# Side-chain choices for a minibinder against a Shewanella periplasmic protein

The site on this Shewanella periplasmic protein poses a mixed chemical problem. Its mostly helical surface presents methionines and aliphatic side chains alongside arginine, lysine and glutamate, so a binder has to cover greasy patches while accommodating charged groups that favor water.

Target sequence: MLTQVKTLVLGGLVLSASTVVWADEAEKAFSKEAIECAAYYQISSEAIGAMNAPQMQAVGERLKSSKIESENLAKKYSSEAEVTQAVAAAKARQIESLGGSSNLGALMGKYKEECKNLLADPQKRLDYWTMATM

Starting minibinder, 66 residues: SEEMRAFIEGLISFNTDIATERYGDREYYEKFFAGLKADYPDEKLLEILMDIAILIALLHMVDDNQ

The predicted pose of the binder on its target:
Amino acid sequence: MLTQVKTLVLGGLVLSASTVVWADEAEKAFSKEAIECAAYYQISSEAIGAMNAPQMQAVGERLKSSKIESENLAKKYSSEAEVTQAVAAAKARQIESLGGSSNLGALMGKYKEECKNLLADPQKRLDYWTMATM
Amino acid sequence: SEEMRAFIEGLISFNTDIATERYGDREYYEKFFAGLKADYPDEKLLEILMDIAILIALLHMVDDNQ
């Protein structure tokens, strides 16, 4: 959708060049956020599954669906191979950050709301990164 | 909806069972979750119960790694 870029070009040549640079950075930041959320949801789904509680199967499936949805958002701006590798790396890093139970609240506190917001309105998060990387 | 209420009851059962297993005092946790049920509409209650369930599962995962 390039019509908005044409409108901004009326504001000057600098905006055109800046917009192109910001769009690439914004898309990379959005993809990275989505990768982090995919890893968070995968860890959460695996933790629920490890409880071996039949009444929790629907919870595990909802978390797995959220992981897949987050991955699909990341794949809009990164290759499937890059996303798969980055999710695995993010998952390993997030697990390491738990450092025993002392960092459990930090993991949930960092990702719970951010990832809920990403899935509820992905365009709003992309718009945020467009502005944040200007 | 009836499906949401059934899901909520399953979450309450899971959270009560695991909290009781880990910390004891089933009646305390039954009263605690009944209080949440009274204090929150179903949509917010579901969010809270999901958060508690995920927290419990993550805590269990961390304990298994030690």

The binder meets the target through helices 1 and 3. Each round alters the incumbent, meaning the best design so far. All structures and outcomes here are computed predictions, and none comes from an experiment.

Round 1. A57M with L59H gives a far poorer predicted binder. In the starting design, binder A57 in helix 3 nestles against target A47, I48 and M51, while binder L59 rests on target L104. The variant cannot be placed reliably on the target. Methionine may overfill the alanine's space, but either change could be responsible.

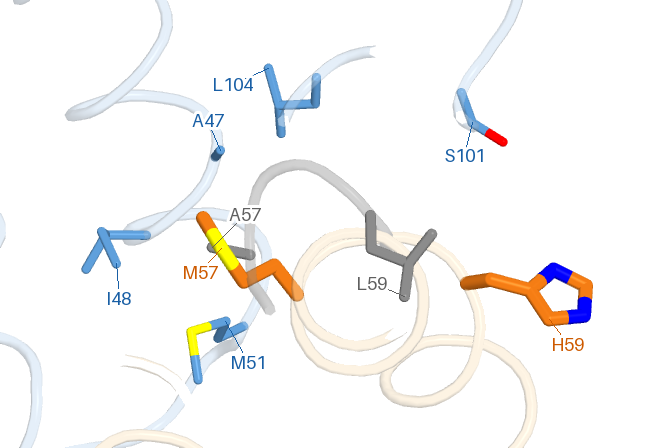
Changes A57M and L59H, with old side chains in gray, new ones in orange, and target A47, I48, M51, S101 and L104 in blue. Throughout, dashed lines are the polar contacts of just the one model drawn; the text counts only contacts that most of the models share.

Round 2. F7Y with A57I is predicted to diminish binding sharply. Binder F7, in helix 1, lies against target A58, V59 and R62, and the variant yields no trustworthy structure for comparison. Crowding at binder position 57 is again plausible, although the tyrosine's added hydroxyl could also contribute.

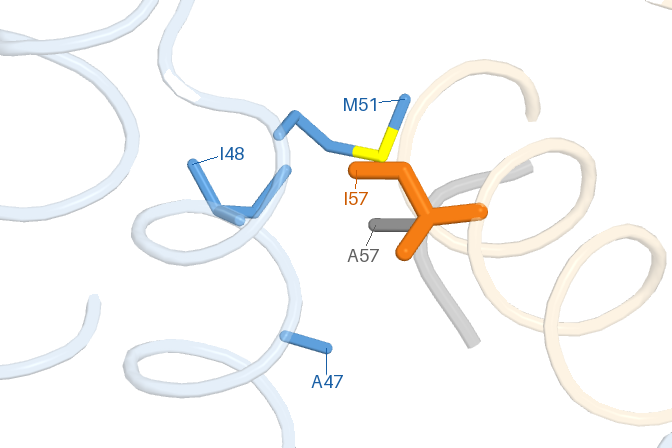
A57I near target A47, I48 and M51, with the variant overlaid on the earlier design's pose.

Round 3. F14V with Q66H is predicted to be harmless but no better, so the starting design stays. Binder F14 in helix 1 covers target M51, A53 and M56, whereas valine meets target Q55 and M56. At the binder's tail, histidine gives up a faint touch on target G100. Binder L11 and M61 also lose packing. An aromatic ring at position 14 appears dispensable.

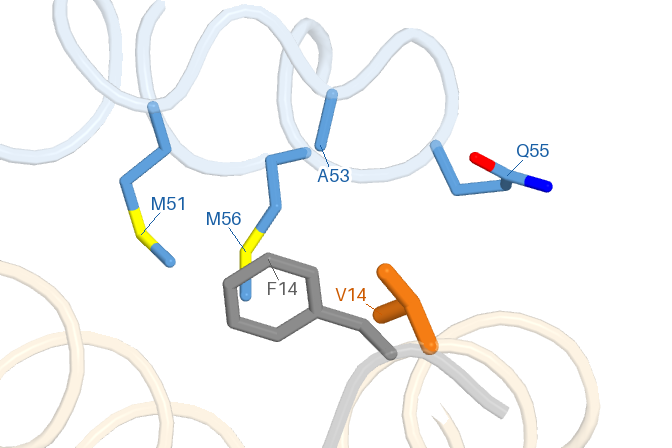
F14V beside target M51, A53, Q55 and M56.

Round 4. The predicted effect of I54A with L59V is strongly negative. Both changes shrink hydrophobic side chains on helix 3, where binder I54 contacts target L63 and M108, and binder L59 contacts target L104. No dependable complex emerges. Lost nonpolar packing is a reasonable explanation, though the cost cannot be divided between the changes.

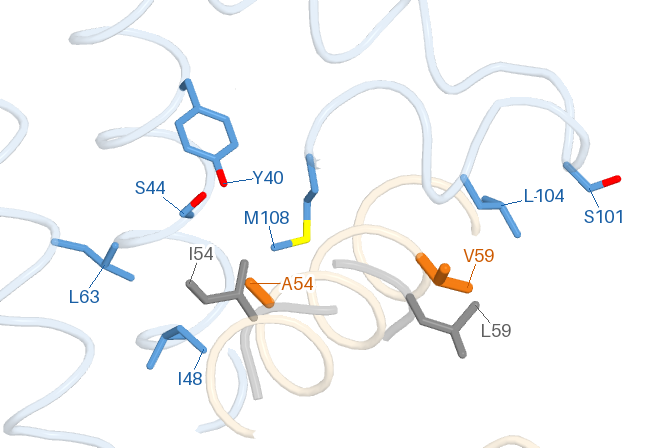
I54A and L59V among target residues including I48, L63, L104 and M108.

Round 5. L46Y with H60L is far inferior by the score. On helix 3, binder L46 only grazes target R62, and binder H60 leans on target M51. The variant's placement is too uncertain to show whether the bulkier tyrosine or the missing histidine is the trouble.

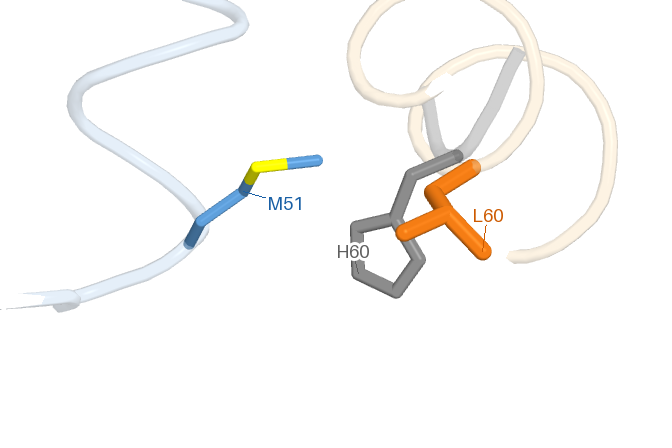
H60L next to target M51.

Round 6. A53R with A57G is predicted to be very harmful. Binder A53, a helical turn from A57, lightly touches target I48 and M56, and the variant has no reliable docked arrangement. Arginine may force bulk and charge into a greasy space, while glycine removes a packing methyl group and tends to destabilize helices.

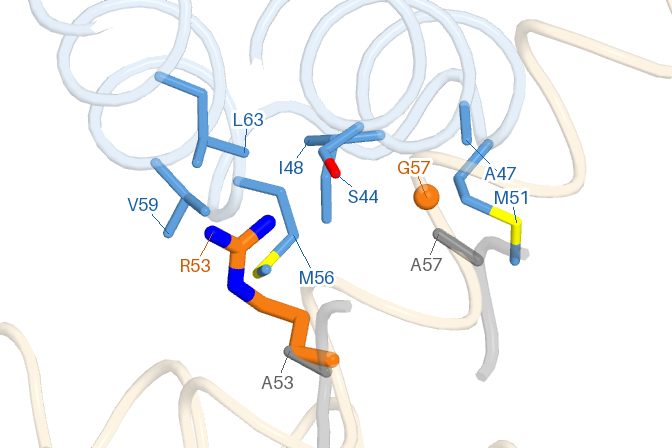
A53R and A57G superposed on the earlier design's pose, near target A47, I48, M51, M56 and V59.

Round 7. F7E with F14K gives a far better predicted binder, which becomes the incumbent. Where phenylalanine packed against target R62, binder E7 forms a salt bridge with it. Binder K14 lies along target A53 and Q55, leaving the methionines that F14 touched. Elsewhere, binder A53 gains target M56 and binder I54 gains target I48, while binder I18 and L58 lose some packing. Charged side chains plausibly suit these partly polar surroundings better than aromatic rings, but neither change is tested alone.

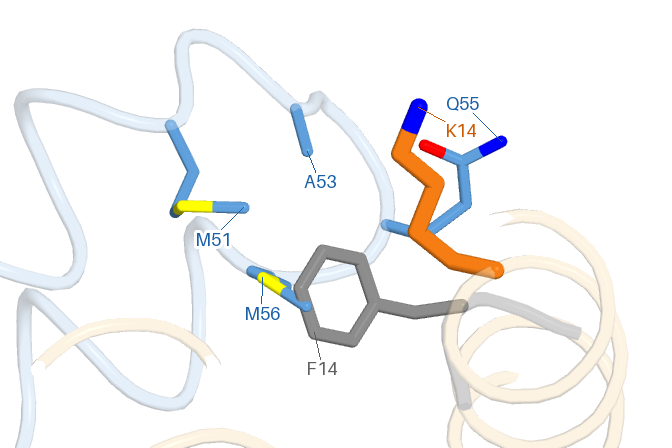
F14K with target M51, A53, Q55 and M56.

Round 8. K14R with D51Q is predicted to diminish binding greatly. Arginine keeps the lysine's contacts with target A53 and Q55. On helix 3, binder Q51 still touches target K112 but loses the aspartate's salt bridge to it and the packing on target M108. Binder A53 also slips from target M56. The missing negative charge is the likelier cause, although the pairing leaves this unproven.

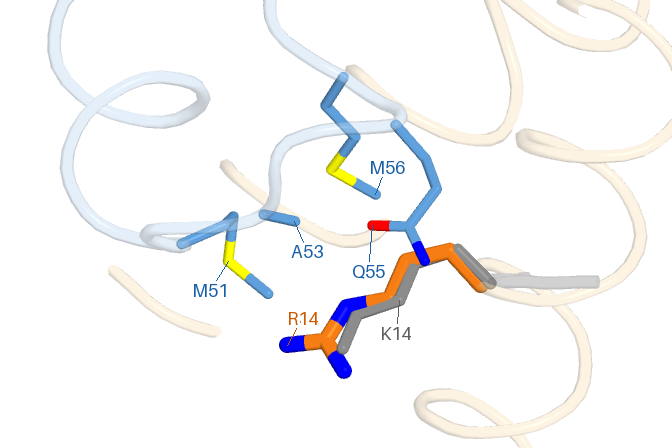
K14R alongside target M51, A53, Q55 and M56.

Round 9. I56L is predicted to be helpful and is carried forward. The isoleucine on helix 3 only brushes target M51, and leucine makes no lasting target contact. The differences appear elsewhere: binder I18, I54 and L58 pick up target M51, V59 and A47, respectively, while binder A53 loosens from target M56. The benefit may be indirect, perhaps reflecting leucine's greater preference for helices.

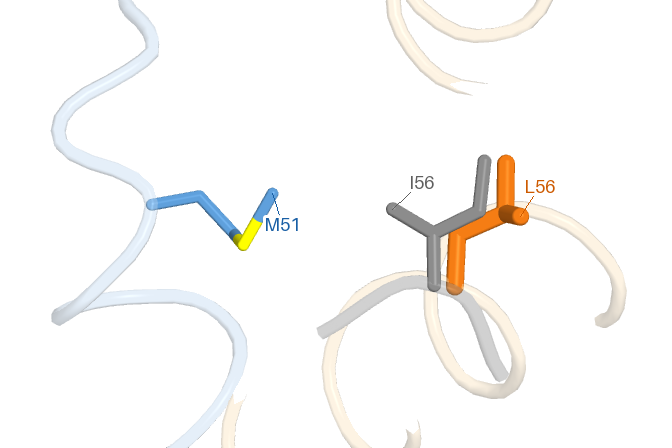
I56L shown with target M51.

Round 10. A53V has a strongly negative predicted effect. The binder's alanine skims target I48 and M56, whereas valine presses on target M56 and V59, so closer contact does not guarantee a better design. A branched side chain may hold helix 3 away from its best fit, which would also be consistent with the arginine result in round 6.

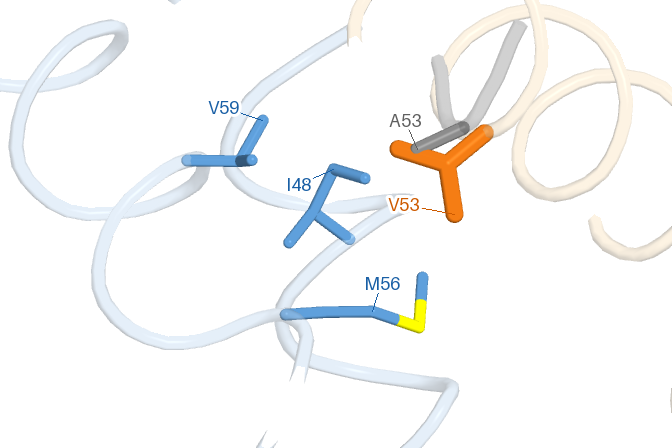
A53V facing target I48, M56 and V59.

Round 11. A19L with M50S is superior by the score, and both changes join the incumbent. Binder position 19, in helix 1, makes no stable target contact before or after. On helix 3, binder M50 packs against target V59 and R62; serine keeps the valine contact and hydrogen-bonds to the arginine. Binder E47 gains a salt bridge to target K112 but approaches the like-charged target E113, and binder L58 and M61 lose packing. The new polar contacts may help, as may an effect of leucine within the binder.

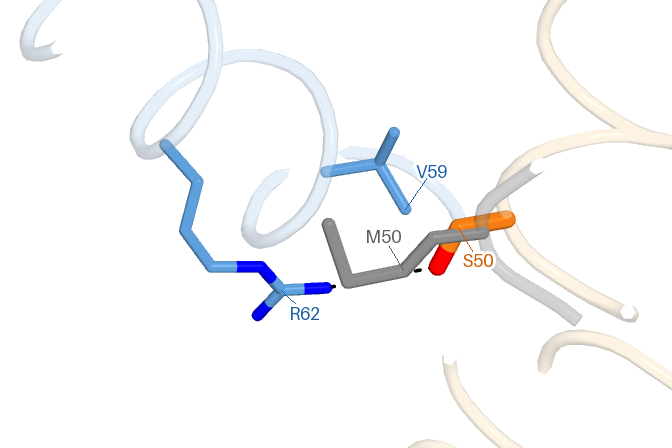
M50S beside target V59 and R62.

Round 12. N15M leaves predicted binding about the same and is not kept. Either side chain at this helix 1 position only just reaches target M56, which may explain the indifference. Binder I18, E47 and I54 lose some packing without evident cost.

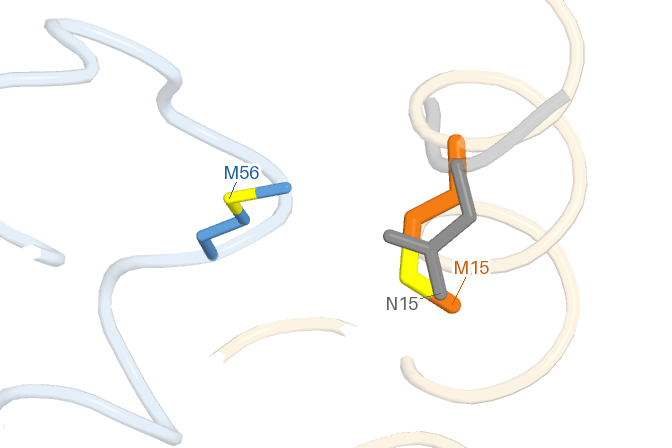
N15M near target M56.

Round 13. L11R with A53L makes a much poorer predicted binder. In the incumbent, binder L11 on helix 1 covers target M56 and V59, and binder A53 also sits against that methionine. The variant finds no convincing position on the target. Adding charge and bulk around this hydrophobic patch probably disrupts the fit, though either change might suffice.

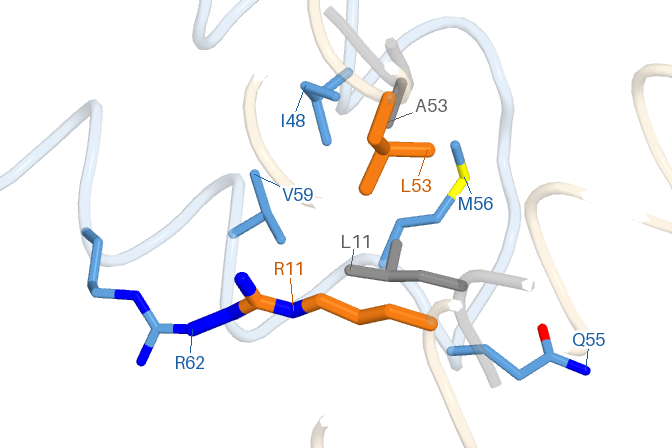
L11R and A53L with target I48, Q55, M56, V59 and R62.

Round 14. D51E with I54K is predicted to be severely harmful. Binder D51 pairs with target K112, and binder I54 sits among target I48, V59, L63 and M108. The new contacts cannot be modelled with confidence. Glutamate preserves the charge, so suspicion falls mainly on lysine, which would be costly to bury among nonpolar groups, although the longer acid may also fit poorly.

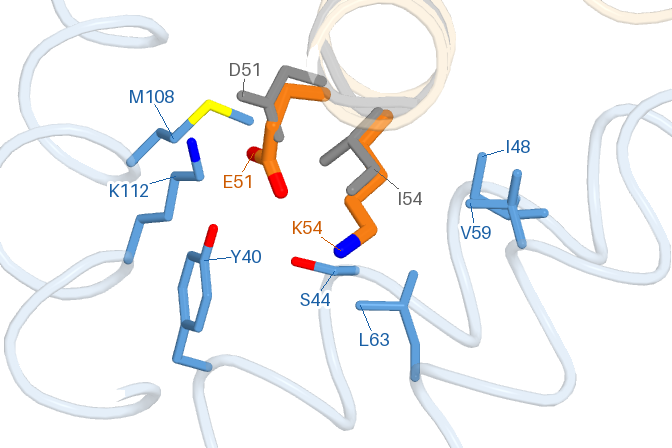
I54K and D51E laid over the earlier design's pose, with target I48, V59, L63, M108 and K112.

Round 15. S50A with L55D has a roughly neutral predicted effect, and the incumbent stands. Binder A50 keeps target V59 but cannot hydrogen-bond to target R62. On helix 3, binder D55 retains target M108 and trades packing on target L104 for a salt bridge to target K112, while binder E47 loses its own bridge to that lysine. Gains and losses may cancel, or each may matter little.

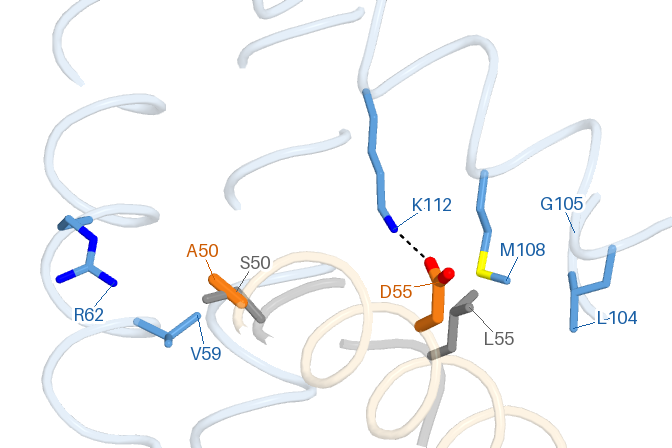
L55D and S50A near target V59, R62, L104, M108 and K112.

Round 16. L55Y is about level by the score and is not adopted. Tyrosine lies against target L104 and M108, just as leucine does. Binder L58 and M61 regain packing, while binder E47 loses both its attraction to target K112 and its proximity to target E113. Position 55 seems to accept quite different side chains.

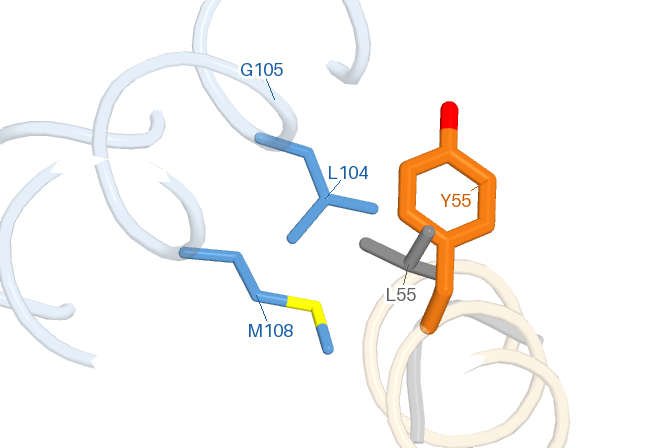
L55Y beside target L104, G105 and M108.

The best design overall is the incumbent from round 11, which carries F7E, F14K, A19L, M50S and I56L. It is a far better predicted binder than the start, and its interface is modelled with confidence.

Final sequence: SEEMRAEIEGLISKNTDILTERYGDREYYEKFFAGLKADYPDEKLLEILSDIAILLALLHMVDDNQ

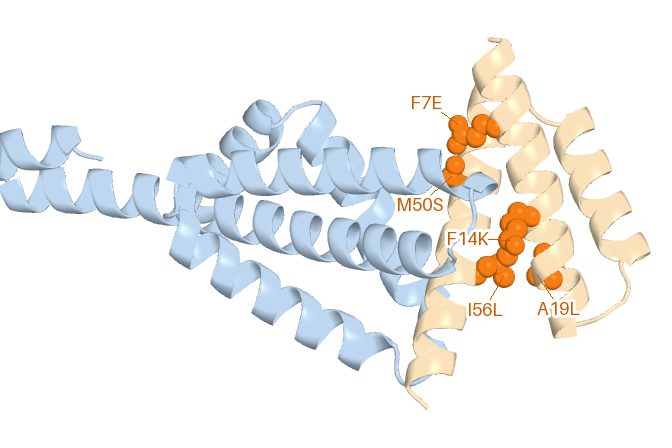
The whole final complex, with the target pale blue, the binder pale orange, and side chains that differ from the start as orange spheres.

For this target, the predictions favor a closely fitted hydrophobic center. Binder I54 lies among target I48, V59, L63 and M108, binder L11 covers target M56 and V59, and binder positions 53 and 57 remain alanine. Binder L59, H60 and V62 extend the contact surface, though their individual contributions are untested.

Around that center, the predictions favor polar side chains: binder E7 and S50 toward target R62, binder K14 beside target Q55, and binder D51 paired with target K112. Leucine is preferred to isoleucine at binder position 56, while positions 15 and 55 allow some freedom. The clearest thing to avoid is extra bulk at binder position 53. Paired changes also argue against resizing A57, shrinking I54, placing positive charge at 11 or 54, and neutralizing D51.